Biochemist: A valine flanked by two prolines marks this site on a carboxymuconolactone decarboxylase family protein from Streptomyces. The binder is an antibody Fv.

The target sequence: MRAAHKLAVPASRHPRFRLRSRLAAPGLTLRERRIITVACVALDDSPVPLQSHVTAALHSGDIAKEEMDEIVLHFAAYYGFAKGEALADAVERAWSKRPD

The starting design: VH: DVQLQESGPSLVKPSQTLSLTCSVTGDSGKSDLISWIRKFPGNRLEYMGYVSDKGKTGYNPSLKSRISITRDTSKNQYYLDLNSVTTEDTATYYCANMDFDYWGQGTLVTVSA VL: DIVLTQSPATLSVTPGNSVSLSCRASQSVEDHLHWYQQKSHESPRLLIKYASILESGIPSRFSGSGSGTDFTLSINSVETEDFGMYFCQQVLGNNITFGGGTKLEIK

Backbone model:
């Protein structure tokens, strides 16, 4: 069973977001993309993806624990304590289960 | 450690509501996010949805009009309701925690006239 | 939805030999891919998380590799207790999906 009707055009056909050949060059590192993604999923009301992206970032080492704590504080300043606590909880869960 | 166990009827008639309970024991001192997953005959797995420790829910879009996942924090129990079932809803139903490292043993539900 | 295609559908192996199971995603899932084993009459058992991290308590003969769209579960020197179904799962976004499974059978 596939998704219900979608009103939005896929990015590949969107006038603004479709990529041209010269736009394929990477402008952001994986680490920078992870930081952006963590903030995006923390805004979304989707705790499973939030946990997955936070865990992947921490366990890969791409974002250090100290840096993730700073991201939590920064995020909470913009989006409030409820969402900030959800992000903090995801960070602490991932940290408690870190390998080694 | 956490232990999960599904319970409920093994037989449901078409057009009825399938209702299952996930009982969580073992102690972290706090409720976890609980997901429901089902396995159809033929070994296809489908993620159904979750309820979080704050009571928020998210559902597979294919089930969105028929599914409800709820919880009772005082009993540490989590509930799946799937409305208007058909024989295509025959499956083994599992609950699992947020990280999918703990699963219940599963309960087979047959939808048959 | 992100479709995960597992191959082969069935893999027969003599104990002691090594095998590799494939999971291919219809679009990148980065490293947000997990592997499960499910034996008859049991629940799924998490083996590998985040493509390559061995879950605690899982024998070291299991390993995972890959990122993006192509992933491999490897079993070095298969034991008779390893037969059963193997599933991959992606958790990149809201629409969590599973692969169709590979049945690993003895002989």
């Amino acid at each position: 069973m596939r998704a219900a009707h979608k009103l939005a055009v896929p990015a590949s056909r969107h006038p603004r977001f479709r990529l041209r050949s010269r736009l394929a060059a990477p402008g952001l590192t994986l680490r920078e993309r992870r930081i952006i993604t963590v903030a995006c999923v923390a805004l979304d009301d989707s705790p499973v993806p939030l946990q997955s992206h936070v865990t992947a970032a921490l366990h890969s080492g791409d974002i250090a624990k100290e840096e993730m704590d700073e991201i939590v504080l920064h995020f909470a300043a913009y989006y409030g304590f409820a969402k900030g606590e959800a992000l903090a909880d995801a960070v602490e869960r991932a940290w408690s289960k870190r390998p080694d | 450690d956490v232990q999960l166990q599904e319970s409920g009827p093994s037989l449901v008639k078409p057009s009825q509501t399938l209702s299952l309970t996930c009982s969580v024991t073992g102690d972290s001192g706090k409720s976890d996010l609980i997901s429901w997953i089902r396995k159809f005959p033929g070994n296809r797995l489908e993620y159904m949805g979750y309820v979080s420790d704050k009571g928020k829910t998210g559902y597979n879009p294919s089930l969105k009009s028929r599914i409800s996942i709820t919880r009772d924090t005082s009993k540490n129990q989590y509930y799946l309701d799937l409305n208007s079932v058909t024989t295509e809803d025959t499956a083994t139903y599992y609950c699992a925690n947020m990280d999918f490292d703990y699963w219940g043993q599963g309960t087979l539900v047959t939808v048959s006239a | 939805d992100i479709v995960l295609t597992q191959s082969p559908a069935t893999l027969s192996v003599t104990p002691g030999n090594s095998v590799s199971l494939s999971c291919r995603a219809s679009q990148s899932v980065e490293d947000h891919l997990h592997w499960y084993q499910q034996k008859s009459h049991e629940s799924p058992r998490l083996l590998i998380k985040y493509a390559s991290i061995l879950e605690s308590g899982i024998p070291s003969r299991f390993s995972g590799s890959g990122s993006g769209t192509d992933f491999t579960l490897s079993i070095n020197s298969v034991e008779t207790e390893d037969f059963g179904m193997y599933f991959c799962q992606q958790v990149l976004g809201n629409n969590i999906t599973f692969g169709g499974g590979t049945k690993l059978e003895i002989k």

How should I read the results?

Structural biologist: Every structure and binding effect here is inferred by computation, not observed. H: and L: mark the antibody's heavy and light chains, each numbered sequentially, and target residues have no prefix. Each variant is compared with the reference, the best design so far.

Biochemist: What comes of lysine in place of H:Tyr50 in CDR-H2, with tyrosine in place of L:Asn94 in CDR-L3?

Structural biologist: A large predicted loss. H:Tyr50 rests on Pro47, and L:Asn94 hydrogen-bonds to Asp44 and Ser46. The variant has no reliable pose, so its contacts cannot explain the result.

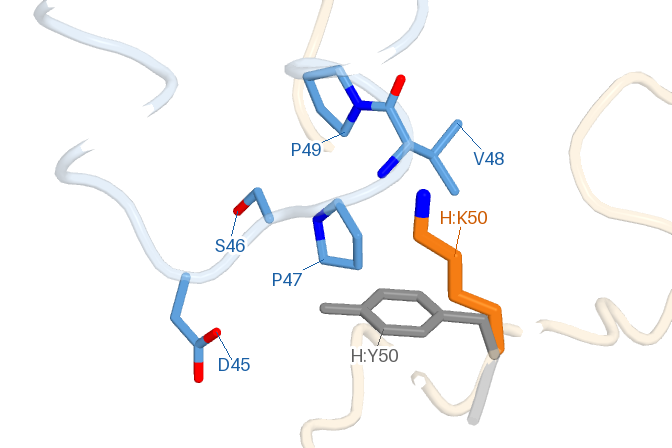
Lysine in place of H:Tyr50, overlaid on the earlier pose near Pro47 and Val48, with the old side chain gray, the new orange and target residues blue. In every panel, a dashed line is a polar contact in that particular model; the text follows the consensus of the predictions, so the two can differ.

Biochemist: And alanine in place of L:Leu92, with serine in place of L:Gly93, both in CDR-L3?

Structural biologist: The pair is predicted to stabilize the complex and becomes the reference. Position 92 keeps its backbone hydrogen bond to His53, and position 93 still grazes Pro49. L:Val91 gains packing on Val48, while L:Asn94 lets go of Ser46. The loop may sit better, though neither edit can be credited alone.

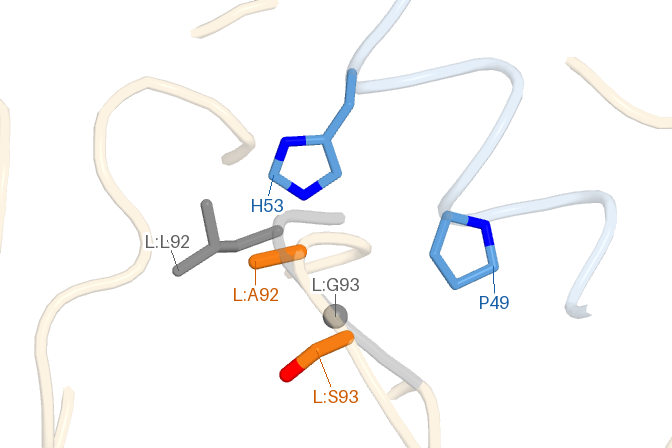
Alanine in place of L:Leu92 and serine in place of L:Gly93, near Pro49 and His53.

Biochemist: What about leucine in place of H:Met98, in CDR-H3?

Structural biologist: It is predicted to be neutral, so the reference stays. Leucine keeps methionine's packing on Gln51 and Arg93 and adds Val48. Either aliphatic side chain seems to fill the space adequately.

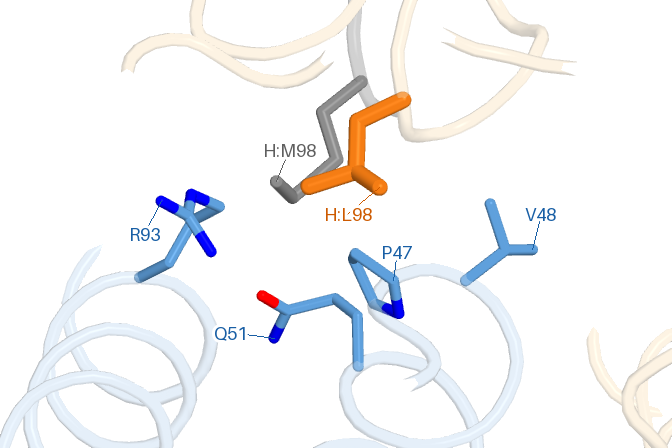
Leucine in place of H:Met98, beside Val48, Gln51 and Arg93.

Biochemist: Suppose we put tyrosine in place of both H:Leu33, in CDR-H1, and H:Met98?

Structural biologist: Predicted binding is much weaker. H:Tyr33 retains leucine's packing on Pro47 and Val48 and hydrogen-bonds to their backbone. H:Tyr98 keeps Gln51 and Arg93 and bonds to Lys97. These added contacts don't explain the loss, although the rings may be too bulky.

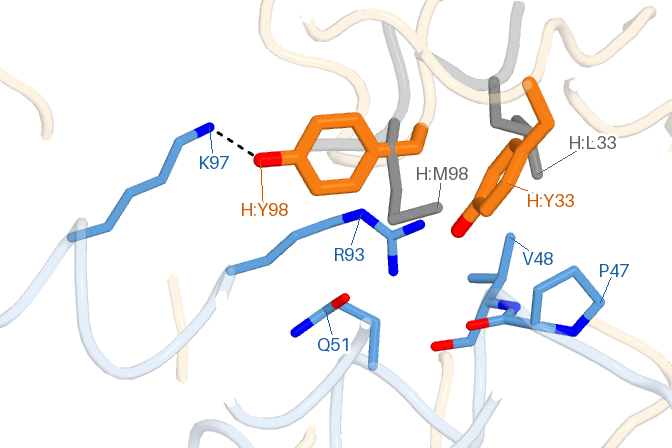
Tyrosine in place of H:Leu33 and H:Met98, with Pro47, Val48, Gln51, Arg93 and Lys97.

Biochemist: Within CDR-H2, how does valine in place of H:Tyr50 fare with asparagine in place of H:Lys54?

Structural biologist: It scores level with the reference and is not kept. The pose shifts, and valine packs on Val48 as well as Pro47, while asparagine gives up lysine's salt bridge to Asp89. The effects may cancel, or both may be small.

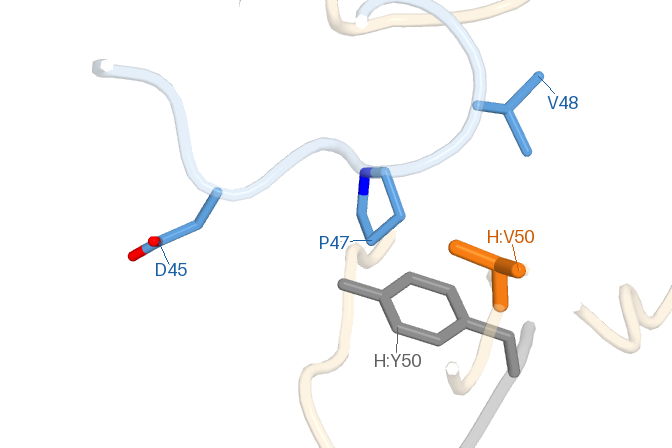
Valine in place of H:Tyr50, near Pro47 and Val48.

Biochemist: Take leucine in place of L:Glu30 in CDR-L1, and valine in place of L:Ile96 in CDR-L3.

Structural biologist: No change is predicted. Glutamate only brushes His53, and leucine is just as tenuous against Arg33, Thr37 and His53. The shorter valine loosens isoleucine's packing on Val48, while H:Lys56 picks up Pro47. The reference stands.

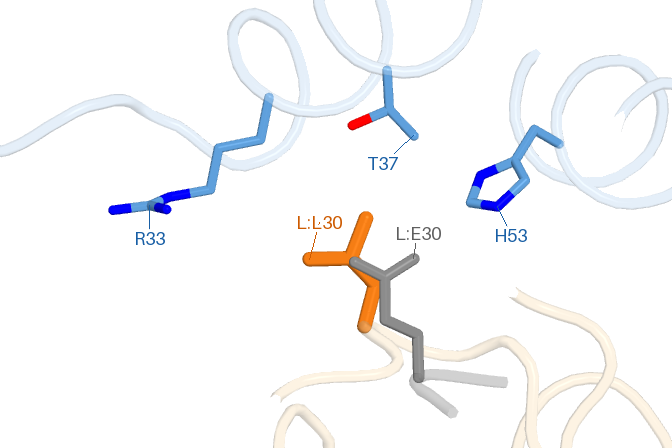
Leucine in place of L:Glu30, near Arg33, Thr37 and His53.

Biochemist: And glycine in place of H:Asp32 in CDR-H1, with aspartate in place of L:Glu30?

Structural biologist: That is predicted to be deleterious. Glycine forfeits the salt bridge to Arg93, and the shortened L:Asp30 no longer reaches His53. The lost charge pair is a plausible cause, but glycine could also loosen its loop, and the edits aren't separated.

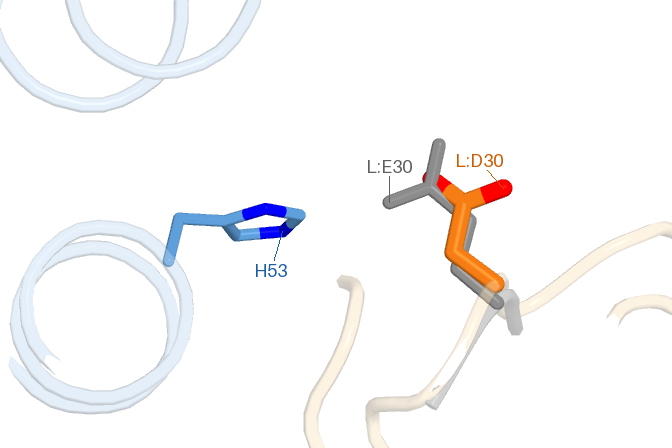
Aspartate in place of L:Glu30, near His53.

Biochemist: What does serine in place of L:Val91, in CDR-L3, do alone?

Structural biologist: It is predicted to destabilize the complex. Valine packs on Val48 and Ser52, whereas serine offers only a hydrogen bond to Ser52. A hydroxyl apparently cannot make up for lost nonpolar cover over Val48.

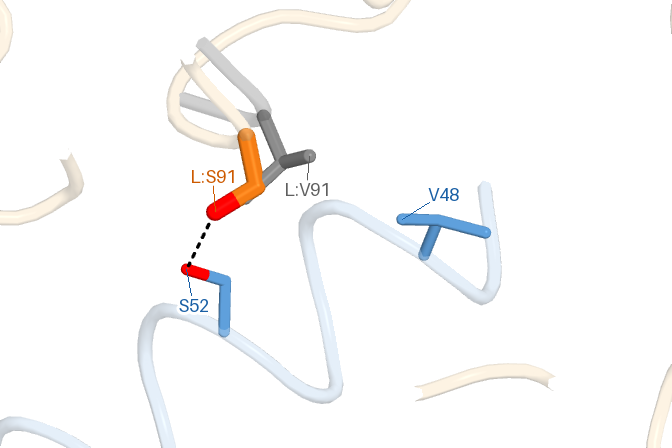
Serine in place of L:Val91, beside Val48 and Ser52.

Biochemist: And isoleucine in place of L:His32, in CDR-L1?

Structural biologist: A predicted gain, and it becomes the reference. Histidine both packs against and hydrogen-bonds to Ser52 and His53; isoleucine keeps only the packing. The pose shifts, with L:Glu30 bonding to Thr37 and H:Lys56 settling on Pro47. Burying a polar group costs it its water, so those histidine bonds may be worth less than a good nonpolar fit.

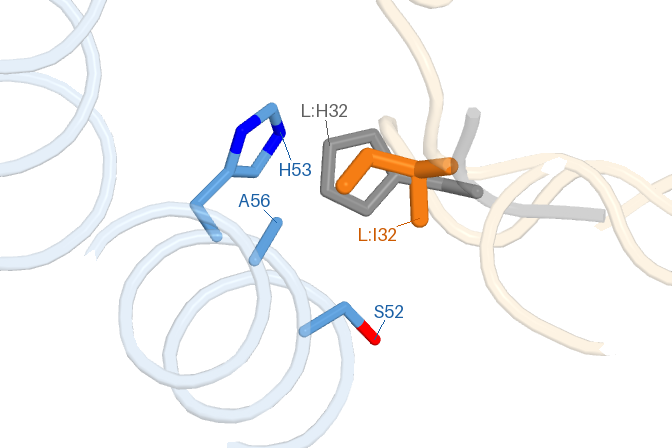
Isoleucine in place of L:His32, beside Ser52, His53 and Ala56.

Biochemist: What about tyrosine in place of H:Asp32, with valine in place of L:Ile96?

Structural biologist: The pair is predicted to be neutral and is set aside. In this reference H:Asp32 hardly reaches Arg93, so tyrosine, with no lasting contact, probably sacrifices little. Valine again eases off Val48, and L:Glu30 swaps Thr37 for a salt bridge to Arg34.

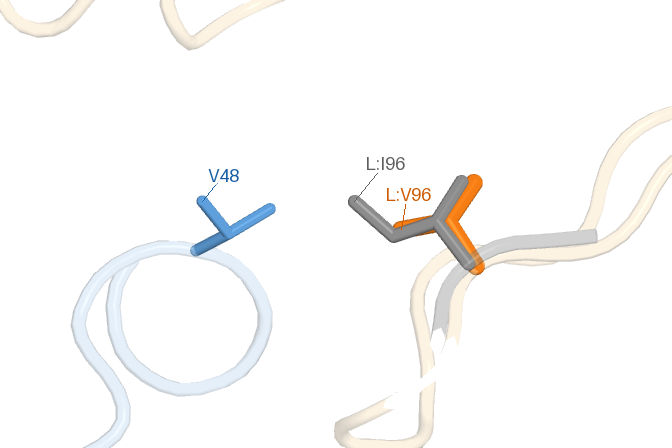
Valine in place of L:Ile96, near Val48.

Biochemist: How about aspartate in place of H:Phe100 in CDR-H3, with serine in place of L:Val91?

Structural biologist: That scores below the reference. Aspartate trades a light touch on Val48 for a salt bridge to Lys97, and serine again exchanges packing for hydrogen bonding to Ser52. The pose shifts, pulling H:Met98 off Gln51 and Arg93, and H:Lys54 off Asp89. Serine's earlier result makes it a suspect, though aspartate may contribute.

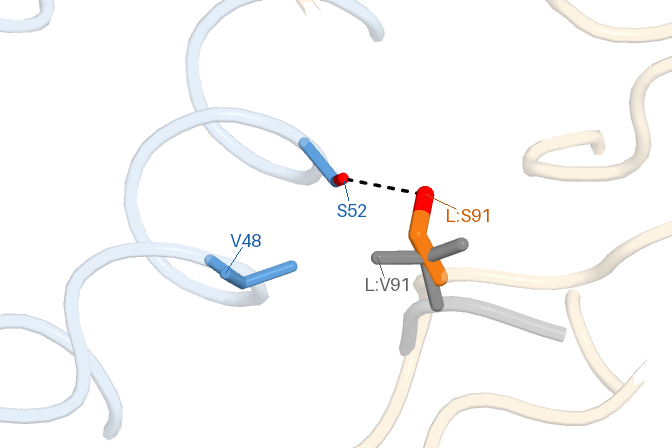
Serine in place of L:Val91, with Val48 and Ser52.

Biochemist: And serine in place of H:Tyr50, with proline in place of L:Ala92?

Structural biologist: They are predicted to be strongly deleterious. Proline keeps the backbone bond to His53 and adds packing there, but serine abandons Pro47 and only skims Val48. In the shifted pose, H:Lys56 also leaves Pro47 and H:Asp99 loses its salt bridge to Arg93. Uncovering Pro47 may be costly, or proline may strain CDR-L3.

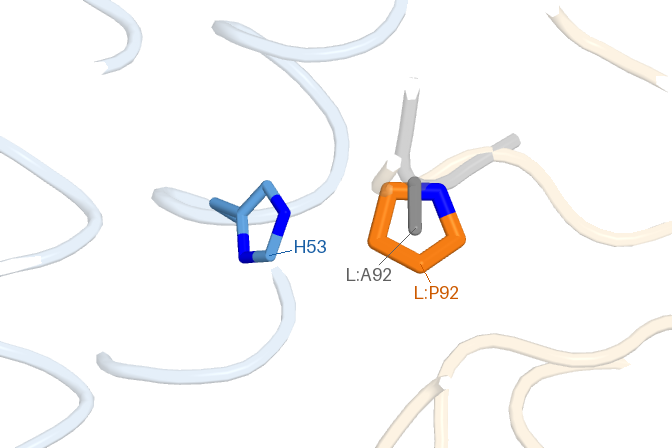
Proline in place of L:Ala92, beside His53.

Biochemist: In CDR-L1, what of tryptophan in place of L:Gln27 and asparagine in place of L:Ile32?

Structural biologist: The variant scores far below the reference. Tryptophan reaches Ala11 and Leu19 from a position that had no stable contact. Asparagine restores hydrogen bonds to Ser52 and His53 but stops packing on Ser52, and H:Lys56 loses Pro47 and its Asp45 salt bridge. This fits a nonpolar preference at position 32, though tryptophan could be responsible.

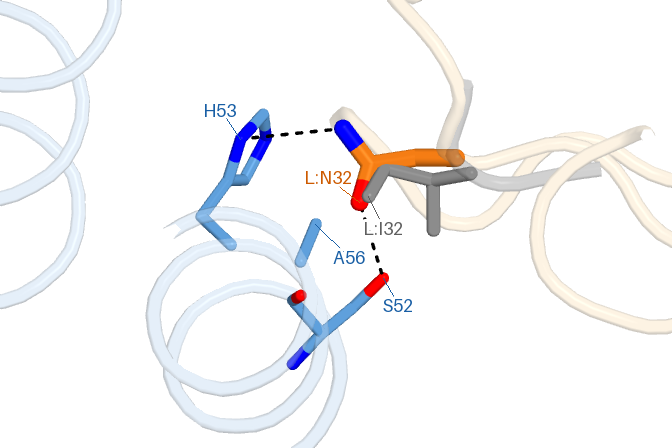
Asparagine in place of L:Ile32, beside Ser52, His53 and Ala56.

Biochemist: Then leucine in place of L:Val91, with asparagine in place of L:Ser93?

Structural biologist: Predicted binding is unchanged, as is the reference. Leucine drops Ser52 but holds Val48, and asparagine, like serine, just skims Pro49. Covering Val48 looks like the more important job for position 91.

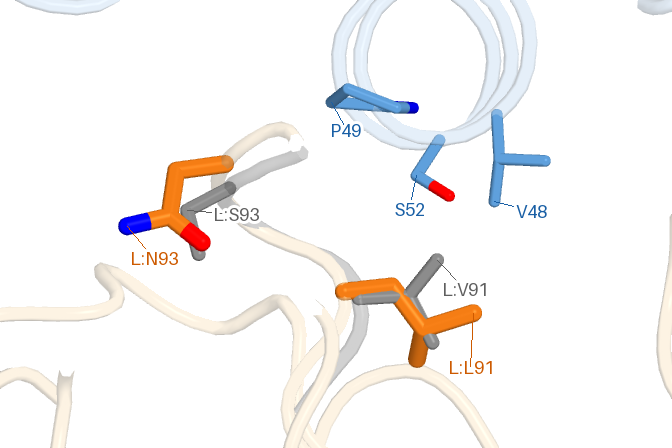
Leucine in place of L:Val91 and asparagine in place of L:Ser93, near Val48, Pro49 and Ser52.

Biochemist: What about phenylalanine in place of H:Lys54, with leucine in place of L:Ile32?

Structural biologist: They are predicted to destabilize the complex greatly. Phenylalanine loses the Asp89 salt bridge and finds no replacement. Leucine keeps Ser52 and His53 and adds Ala56, yet L:Val91 leaves Val48 and L:Glu30 leaves Thr37. An earlier variant tolerated losing that bridge, so leucine's shape may matter, but phenylalanine isn't cleared.

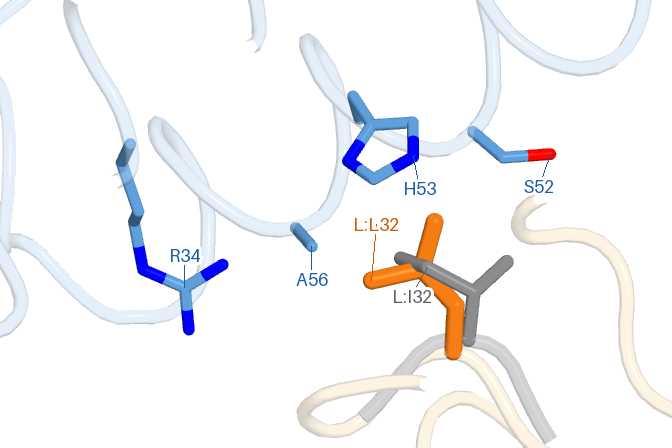
Leucine in place of L:Ile32, near Ser52, His53 and Ala56.

Biochemist: And leucine in place of H:Met98, with glutamate in place of L:Asn94?

Structural biologist: Neither gain nor loss is predicted, so neither edit is kept. Leucine again adds Val48. Glutamate packs on and bonds to Ser46, but puts a negative charge near Asp44, asparagine's former partner. Repulsion may offset the new contacts.

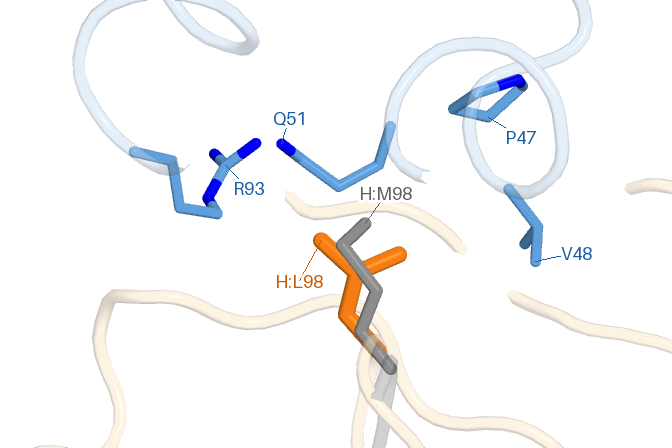
Leucine in place of H:Met98, with Pro47, Val48, Gln51 and Arg93.

Biochemist: What happens with tyrosine in place of both H:Met98 and L:Val91?

Structural biologist: Predicted binding is far weaker. Both rings keep their predecessors' packing partners, and L:Tyr91 adds a backbone bond to Ser52. However, H:Asp99 loses Arg93 and L:Tyr50 comes off Ser52, suggesting that the bulk displaces neighbours. Both variants with H:Tyr98 fare badly, though neither isolates it.

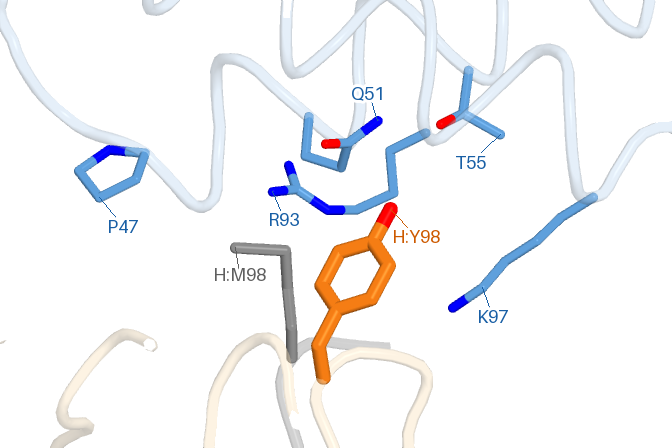
Tyrosine in place of H:Met98, near Gln51, Arg93 and Lys97.

Biochemist: And in CDR-L3, aspartate in place of L:Asn94, with proline in place of L:Asn95?

Structural biologist: The pair is predicted to be beneficial and becomes the reference. Position 94 exchanges its hydrogen bond to Asp44 for one to Ser46 and packs on Pro49. Position 95 makes no persistent target contact before or after, so proline may help by stiffening the loop. Their separate shares are unknown.

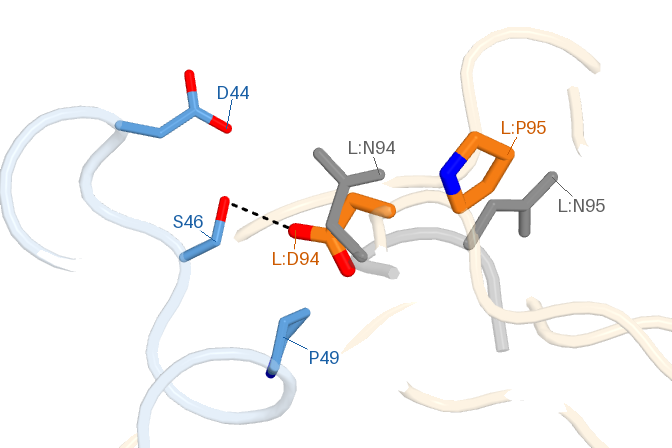
Aspartate in place of L:Asn94 and proline in place of L:Asn95, near Asp44, Ser46 and Pro49.

Biochemist: Which design is best overall?

Structural biologist: That last reference, which scores far above the start and has a confidently predicted interface. It carries L:Ile32, L:Ala92, L:Ser93, L:Asp94 and L:Pro95, with the heavy chain unchanged.

Its sequence: VH: DVQLQESGPSLVKPSQTLSLTCSVTGDSGKSDLISWIRKFPGNRLEYMGYVSDKGKTGYNPSLKSRISITRDTSKNQYYLDLNSVTTEDTATYYCANMDFDYWGQGTLVTVSA VL: DIVLTQSPATLSVTPGNSVSLSCRASQSVEDILHWYQQKSHESPRLLIKYASILESGIPSRFSGSGSGTDFTLSINSVETEDFGMYFCQQVASDPITFGGGTKLEIK

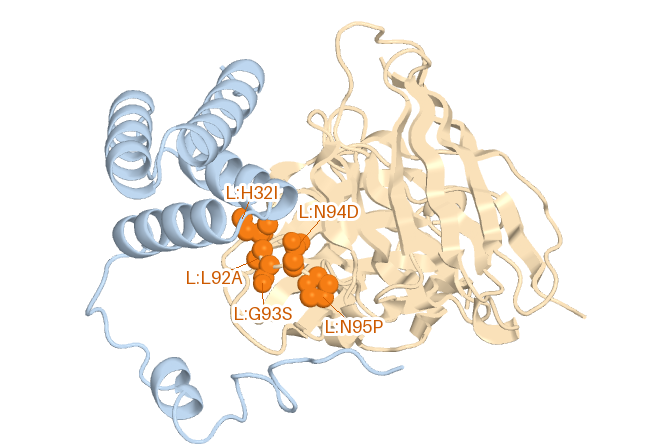
The final complex, with the target pale blue, the binder pale orange and side chains that differ from the start as orange spheres.

Biochemist: So what does this target want from a binder?

Structural biologist: The predictions favor nonpolar cover over Pro47 and Val48, supplied by H:Leu33, H:Tyr50, H:Met98, H:Phe100, L:Val91 and L:Ile96. Medium-sized aliphatic side chains suit L:91 and H:98. Against Ser52 and His53 they favor isoleucine at L:32, with L:Tyr50 packing alongside and the L:Ala92 backbone bonding to His53. L:Asp94 meets Ser46, favored together with L:Pro95.

Complementary charges surround this core: L:Glu30 and L:Asp31 for Arg34, H:Asp99 for Arg93 and Lys97, H:Lys56 for Asp45, and H:Lys54 for Asp89.

The predictions disfavor serine at L:91. With less certainty, because the edits come in pairs, they also disfavor tyrosine at H:33, H:98 or L:91, lysine or serine at H:50, and asparagine or leucine at L:32. Extra hydrogen bonds are no reason to give up well-fitted packing here.